Client: Which surface of the target does the binder cover?

Consultant: The target is a DUF3889 domain-containing protein from an unclassified Paenibacillus, possibly just one domain of it. The modelled site lies mostly on beta strands, with a little loop, and mixes aromatic and aliphatic side chains with some polar and acidic ones.

Client: The target sequence is: MYTLLDYKYIGKSNVAPGVVQQQFRFWVKKDGAEFPLIVSIRYDPVTEKVFTILMEQENRGTLRIL

The starting binder, a nanobody, is: EVQLVESGGGLVQAGGSLRLSCAASGSISEILEMGWYRQAPGKQRVVVASITNGGRTKYSNSVKGRFTISRDNAKNTVYLQMNSLKPEDTAVYYCWLFHILGKDYWGQGTQVTVSS

Co-folded model of the target and the binder:
């Protein structure tokens, strides 16, 4: 389980009709280690339904879909 | 559709204390950070203190050592304990919430007045 220590907003973009992507850099703690993740959230901007959340560790890619 | 309900403001003598509370309700999943801003007459709204979902706190230099922010994640409530209050702390204090979808939410504000 990840504990969120801090975050920084990277940006937002339209990636397809009806799909917006928000991106953050998170600083997290897991199993005693602290490290950055790039978190990408794709969602419907009208309904605010989240389609996917992709998390990638910056020193390597790690995919997790909610 | 997040609602923020503030309480605890008022009039206090210099050197006194107040505790502000802000409860969040509505579509409150995935809150990244909550906190307090203040706006003095004729000034811009500025950050006072904030706390992340993971409990990391930040304070403006003008309130460090006097103010303490805390949160109760189960109640989605943030508190600001304000000690050693000074006339320059007089302002409208706004609860603030930042959601993972990049949206800011603000309370209606609560007046804090510190008399000398």
């Amino acid at each position: 389980m990840y504990t969120l220590l801090d975050y920084k907003y990277i940006g937002k973009s339209n990636v397809a009709p009806g799909v917006v992507q928000q991106q953050f850099r998170f600083w997290v703690k897991k199993d005693g280690a602290e490290f950055p993740l790039i978190v990408s959230i794709r969602y419907d901007p009208v309904t605010e339904k989240v389609f996917t959340i992709l998390m990638e560790q910056e020193n390597r890619g790690t995919l997790r879909i909610l | 559709e997040v609602q923020l309900v503030e309480s605890g403001g008022g009039l206090v003598q210099a050197g006194g204390s107040l505790r502000l509370s802000c409860a969040a309700s509505g579509s409150i999943s995935e809150i990244l950070e909550m906190g307090w801003y203040r706006q003095a007459p004729g000034k811009q709204r500025v950050v006072v203190a904030s706390i992340t979902n993971g409990g990391r706190t930040k304070y403006s230099n003008s309130v460090k050592g006097r103010f303490t922010i805390s949160r109760d994640n189960a109640k989605n409530t943030v508190y600001l304990q304000m000690n050693s209050l000074k006339p320059e702390d007089t302002a409208v204090y706004y609860c603030w919430l930042f959601h993972i979808l990049g949206k800011d939410y603000w309370g209606q504000g609560t007046q804090v007045t510190v008399s000398s």

Numbering runs sequentially along each chain, not by an antibody scheme. What do your answers rest on?

Consultant: Structures and binding changes alike are computed, not measured, and reflect how a prediction model rates each variant's interface. Each substitution is made in the binder and compared with the parent, the best design so far. The starting binder has no reliably predicted position on the target.

Client: What's the verdict on R56Y, in CDR2?

Consultant: Neutral, by prediction. Trading a positive charge for an aromatic ring leaves the binder's placement just as uncertain, so there are no dependable contacts to compare. The parent stays.

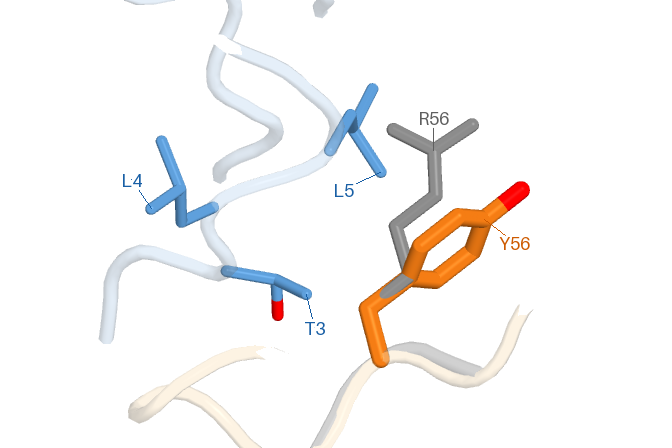
R56Y near target T3, L4 and L5, with the old binder laid onto the new pose; in the close-ups the old side chain is gray, the new one orange and target residues blue. Throughout, dashed lines are the polar contacts of just the one model drawn; the discussion ignores those that don't recur across predictions.

Client: Would K103N, in CDR3, hurt how this binder sticks to the target?

Consultant: Yes, it's predicted to hurt, so lysine stays. Asparagine is shorter and uncharged, and the lost charge may matter, but neither version docks clearly enough to show a partner.

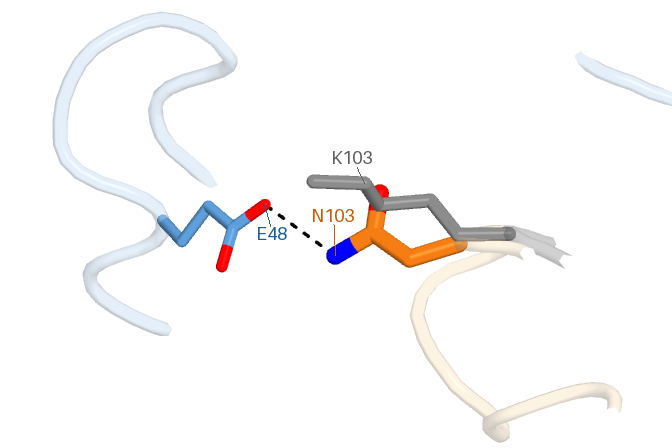
K103N beside target E48.

Client: G102S, next door: good idea or bad idea for binding?

Consultant: Neither, really. Predicted binding holds steady. Serine adds a small polar side chain to CDR3, but the binder still finds no settled position, and the parent keeps its glycine.

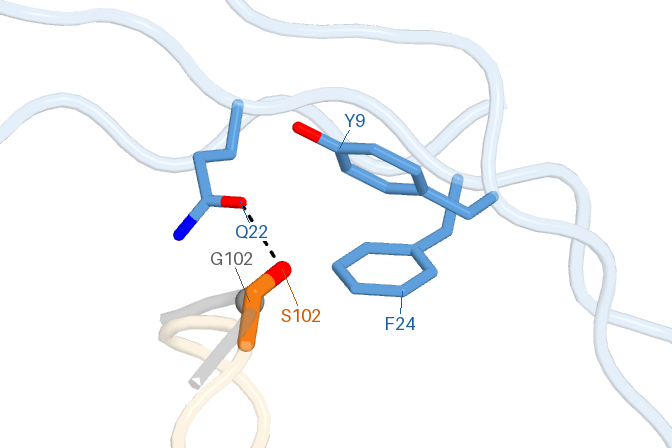
G102S with target Y9, Q22 and F24.

Client: Is L32R, in CDR1, likely to strengthen binding?

Consultant: No, it probably weakens it, and leucine is kept. A long, charged side chain could be costly where a hydrophobic one was, though with both placements uncertain, contacts can't confirm that.

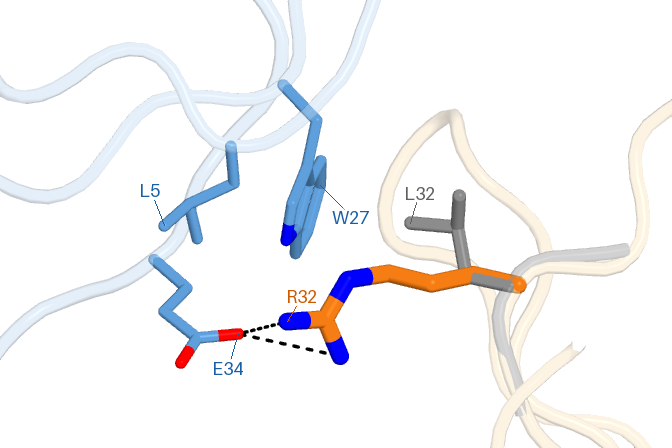
L32R near target L5, W27 and E34, with the old binder laid onto the new pose.

Client: How's binding affected by T52I, in CDR2?

Consultant: Positively, the model predicts. The binder now takes up a well-defined position, with I52 against the target's L4, D6 and Y7. Isoleucine is branched like threonine but larger and without the hydroxyl, which plausibly suits the nonpolar parts of that strand. This variant becomes the parent.

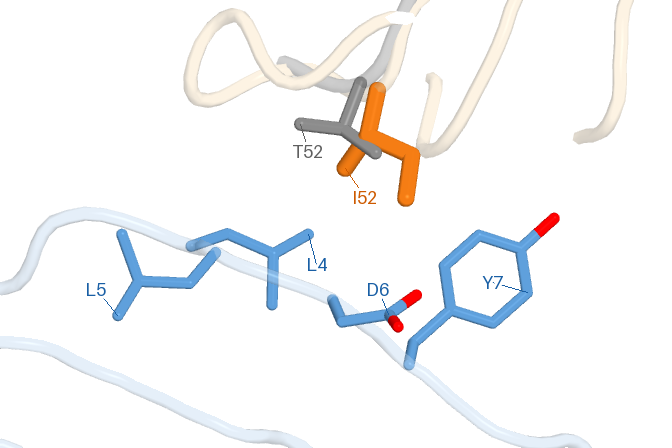
T52I with target L4, L5, D6 and Y7.

Client: I'd welcome your opinion on whether E33F, in CDR1, pushes affinity up or down.

Consultant: Down, and far down, in the prediction. The parent's E33 both rests against the target's Y7 and hydrogen-bonds to it. With phenylalanine, the binder has no dependable placement. A phenyl ring can't replace that bond and may be too bulky as well, so glutamate stays.

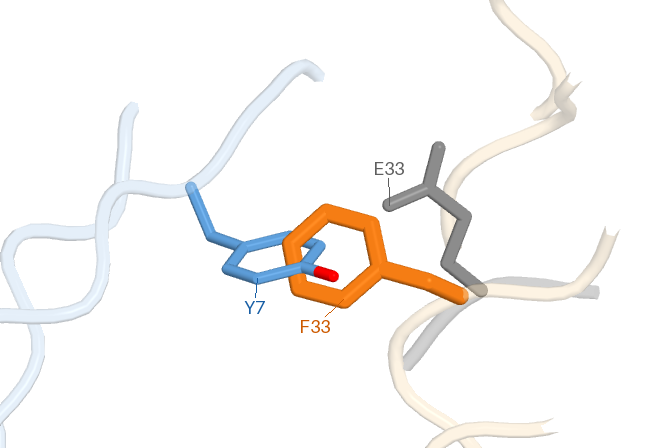
E33F beside target Y7, with the variant laid onto the earlier design's pose.

Client: And the verdict on L101K, in CDR3?

Consultant: Predicted to be detrimental. The binder's L101 lies against the target's Y43 and E48, while its backbone hydrogen-bonds to target Q22. Lysine might seem a natural partner for E48, yet the docking becomes uncertain. The spot seems to favor a compact hydrophobic group, and leucine remains.

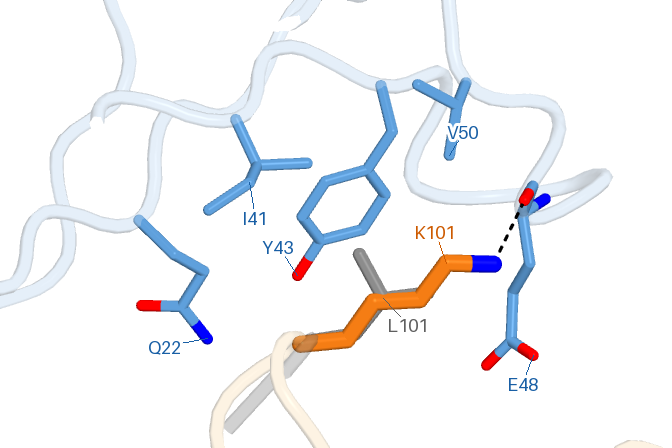
L101K among target Q22, I41, Y43, E48 and V50.

Client: Would I100Y, also in CDR3, hurt binding?

Consultant: Yes, it's expected to. Isoleucine touches the target's F24 and I41, whereas tyrosine keeps only I41, and the binder's neighboring L101 loses contact with target E48. The larger ring may nudge the loop out of place. The parent is unchanged.

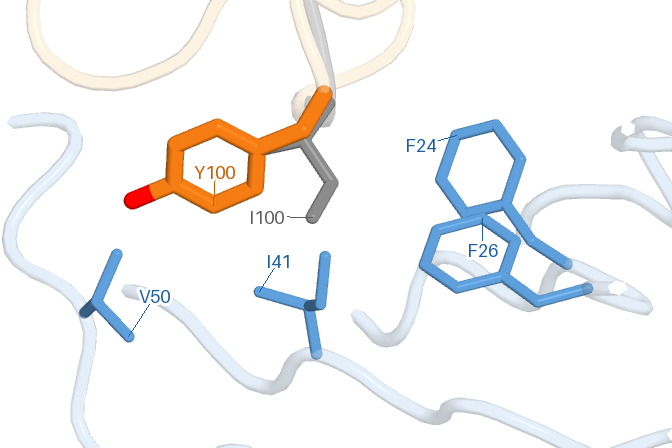
I100Y with target F24, F26, I41 and V50.

Client: Is F98W, earlier in that loop, a good idea or a bad one?

Consultant: A bad one; predicted binding drops. The parent's F98 nestles against the target's aromatic Y7 and F24. Tryptophan is aromatic too, but the model can no longer place the binder with confidence, suggesting that the double ring is too large. Phenylalanine stays.

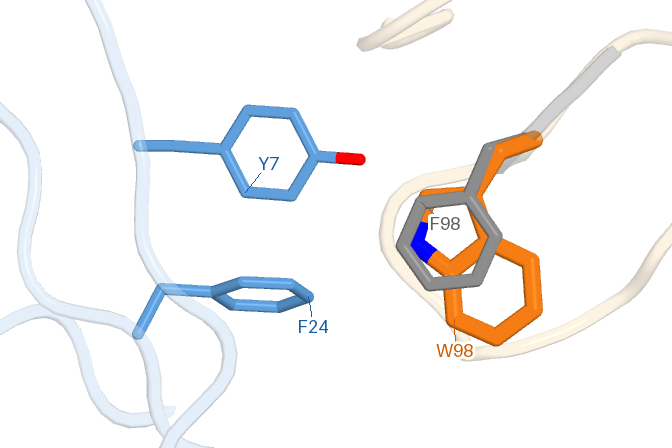
F98W with target Y7 and F24.

Client: Back in CDR1, is L32Y likely to strengthen binding?

Consultant: No, it probably weakens it greatly. In this parent, L32 sits among the target's Y7, F24 and F26, and tyrosine leaves the binder without a clear position. Arginine also fared poorly here, so I infer that this aromatic cluster prefers a modest, wholly nonpolar partner. Leucine is retained.

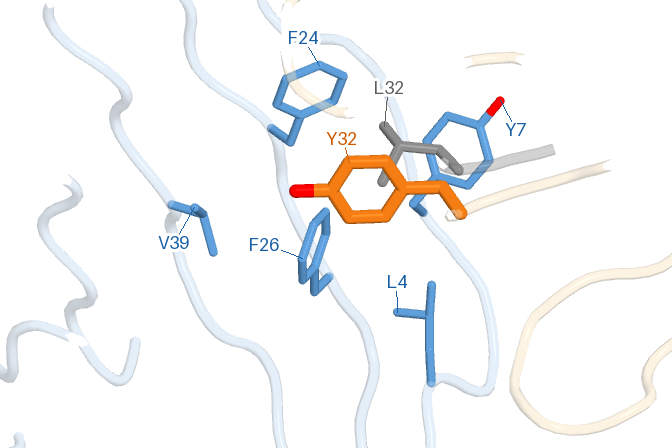
L32Y among target L4, Y7, F24, F26 and V39.

Client: How does H99T, in CDR3, affect binding?

Consultant: Very positively, by prediction, and this variant is the new parent. Histidine makes no consistent contact with the target, and threonine only grazes its F24. Elsewhere, the binder's N53 gains contact with target L4, while its I100 loses target F24. Those shifts hardly explain so large a gain. Perhaps a smaller, beta-branched residue helps CDR3 hold a suitable shape.

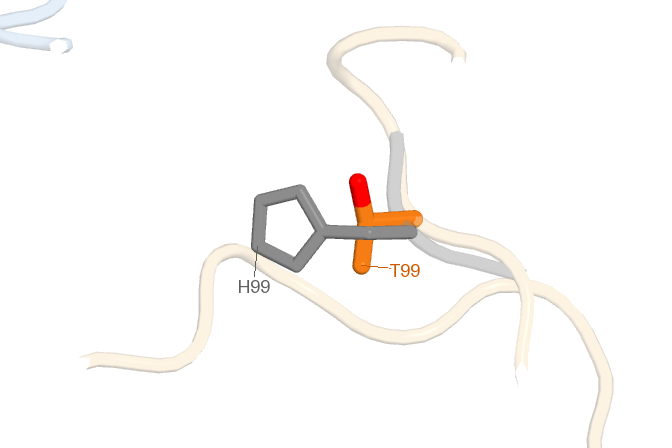
H99T, with no target residue close enough to be drawn.

Client: Does L101M push affinity up or down?

Consultant: Down, the model suggests. Methionine preserves the backbone hydrogen bond to the target's Q22 and the contact with its Y43, but loses E48. Like lysine, it is unbranched and flexible, so leucine's branched shape may matter as well as its hydrophobicity. Leucine stays.

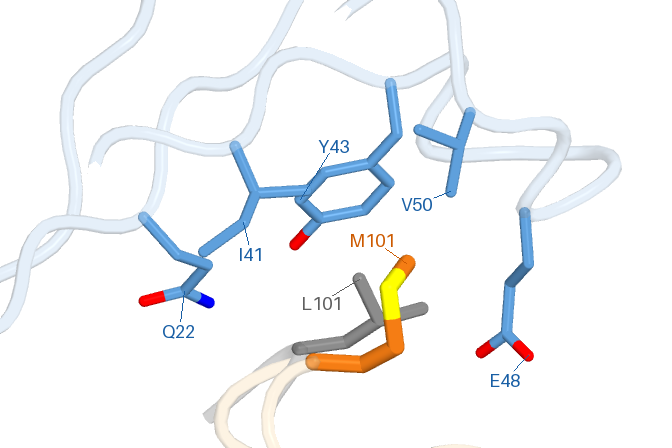
L101M with target Q22, I41, Y43, E48 and V50.

Client: What's your verdict on K103Y, further along CDR3?

Consultant: Detrimental, as modelled. The parent's K103 forms a salt bridge with the target's E48. Tyrosine lies against E48 and also target Y43, but that apparently doesn't repay the lost charge pairing. Asparagine removed the same charge and also did worse, which fits. Lysine is kept.

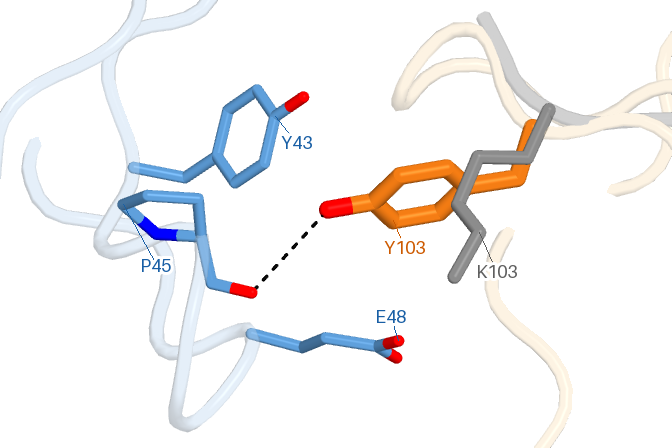
K103Y near target Y43, P45 and E48.

Client: Would R56N, in CDR2, hurt how the binder sticks?

Consultant: No, likely no real effect. Arginine forms a salt bridge with the target's D6, while asparagine instead hydrogen-bonds to the backbone of target L5. The binder's I52 also loses its contact with D6. The new bond may offset the losses, or the bridge may be worth little. The parent stands.

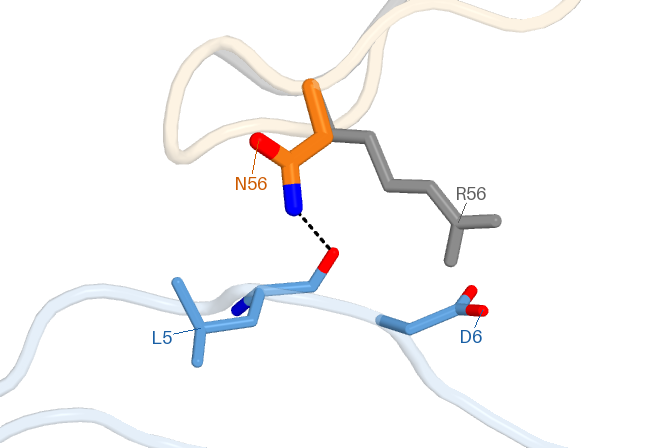
R56N with target L5 and D6.

Client: What about I52H: good idea or bad?

Consultant: Bad; predicted binding falls sharply. Isoleucine rests on the target's L4 and D6 in this parent, and with histidine the binder's position becomes uncertain. Threonine gave no settled position either, so this CDR2 site appears to need a nonpolar, aliphatic side chain. Isoleucine stays.

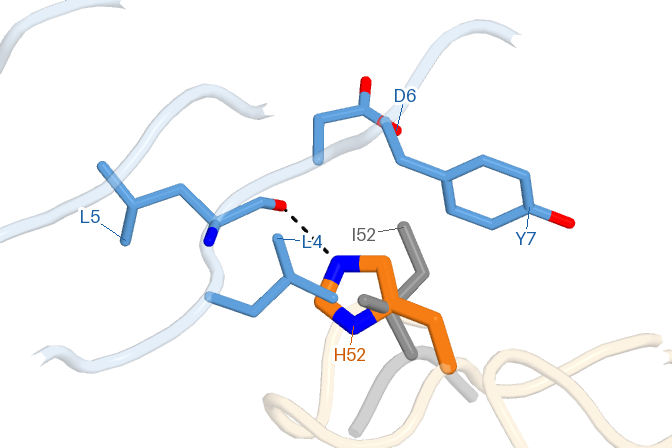
I52H beside target L4, L5, D6 and Y7.

Client: Is G54Y, in the same loop, likely to strengthen binding?

Consultant: No, it probably weakens it. Glycine makes a backbone-to-backbone hydrogen bond with the target's L4. Tyrosine gives that up and leans on target T3. The binder's R56 gains packing against target D6, but its N53 loses target L4. A side chain here may obstruct the close approach of the two backbones, and glycine remains.

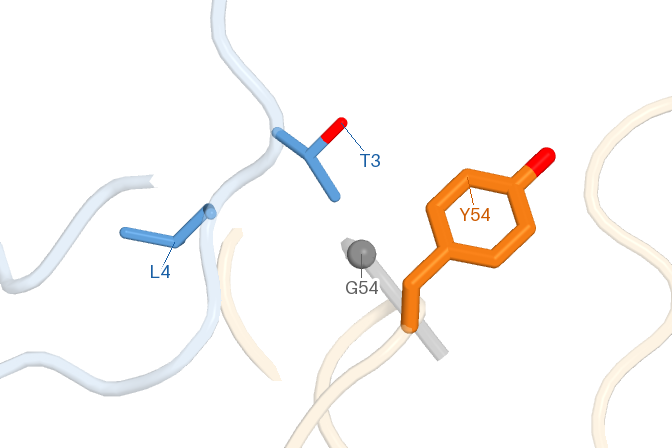
G54Y with target T3 and L4.

Client: How's binding affected by G102A, in CDR3?

Consultant: Positively, according to the prediction, so alanine is carried forward. Glycine only brushes the target's Q22 and F24, whereas alanine sits against its Y9 and Q22. The methyl group plausibly fills a small gap and may stiffen the loop. Serine made no apparent difference here, but it is more polar and came in a parent with no defined placement.

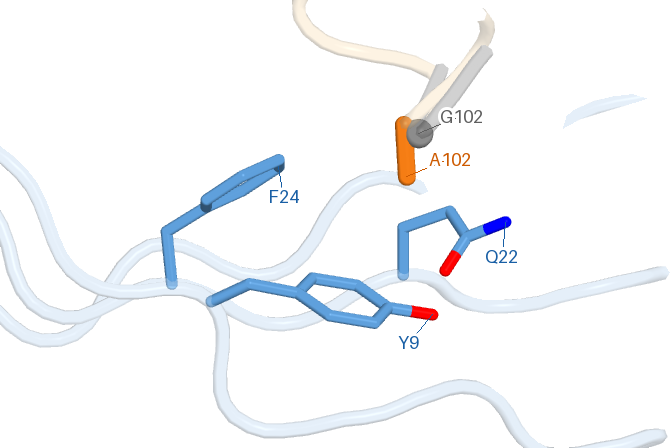
G102A with target Y9, Q22 and F24.

Client: In your opinion, does R56H move affinity up or down?

Consultant: Neither direction, it seems from the prediction. Histidine gives up the salt bridge to the target's D6 and only skims its L5. With so little replacing it, the bridge probably contributes little, consistent with the tolerance of asparagine and tyrosine. The parent keeps arginine.

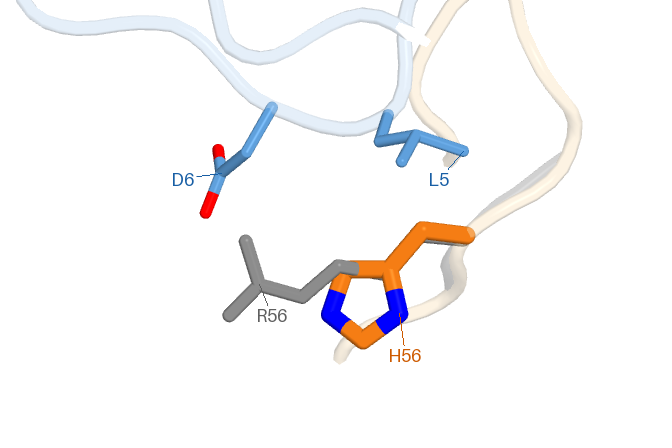
R56H near target L5 and D6.

Client: The verdict on G54S, in CDR2?

Consultant: Computed to be detrimental. Serine still hydrogen-bonds to the backbone of the target's L4, but glycine's backbone-to-backbone bond is gone. The binder's I52 also shifts from target L4 and D6 onto L5. Since a small side chain and a large one both do worse, the loop probably depends on glycine's close fit or backbone freedom. Glycine stays.

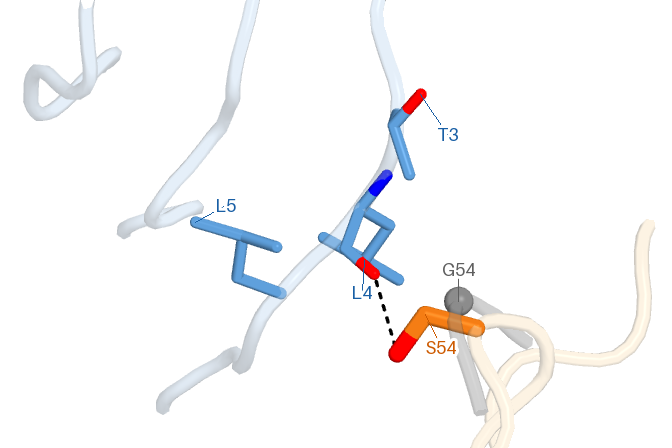
G54S with target T3, L4 and L5.

Client: Which design comes out best overall?

Consultant: The one carrying T52I, H99T and G102A. It is predicted to bind far better than the start, with a confidently modelled interface, though whether it really binds is unknown.

Its sequence is: EVQLVESGGGLVQAGGSLRLSCAASGSISEILEMGWYRQAPGKQRVVVASIINGGRTKYSNSVKGRFTISRDNAKNTVYLQMNSLKPEDTAVYYCWLFTILAKDYWGQGTQVTVSS

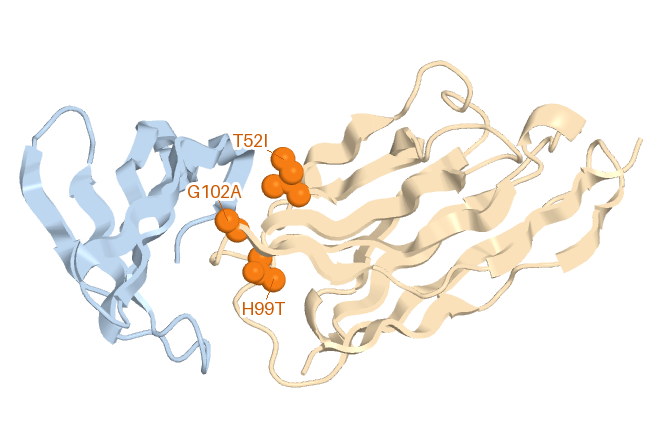
The whole final complex, with the target pale blue, the binder pale orange and the side chains that differ from the start as orange spheres.

Client: So what does this target want from a binder?

Consultant: The predictions favor a hydrophobic center built from closely fitting side chains. The binder's L32 meets the target's L4, Y7, F24 and F26, its F98 meets Y7 and F24, and its I100 meets F26 and I41. Binder E33 adds a hydrogen bond to target Y7.

Along the target's strand from L4 to Y7, they favor aliphatic isoleucine at binder position 52 and glycine at 54, bonded backbone to backbone with L4, which binder N53 also touches. Position 56 is tolerant despite its salt bridge to target D6.

In the rest of CDR3, they favor threonine over histidine at 99, probably for an indirect reason, and branched leucine at 101 against the target's Y43 and E48, with its backbone bonded to Q22. Small, nonpolar alanine suits 102, against target Y9 and Q22, and positive lysine suits 103, opposite target E48.

They argue against swapping in larger aromatic rings at binder positions 32, 33, 98 and 100, placing polar or charged groups at 32, 52 or 101, adding a side chain at 54, or removing the charge at 103.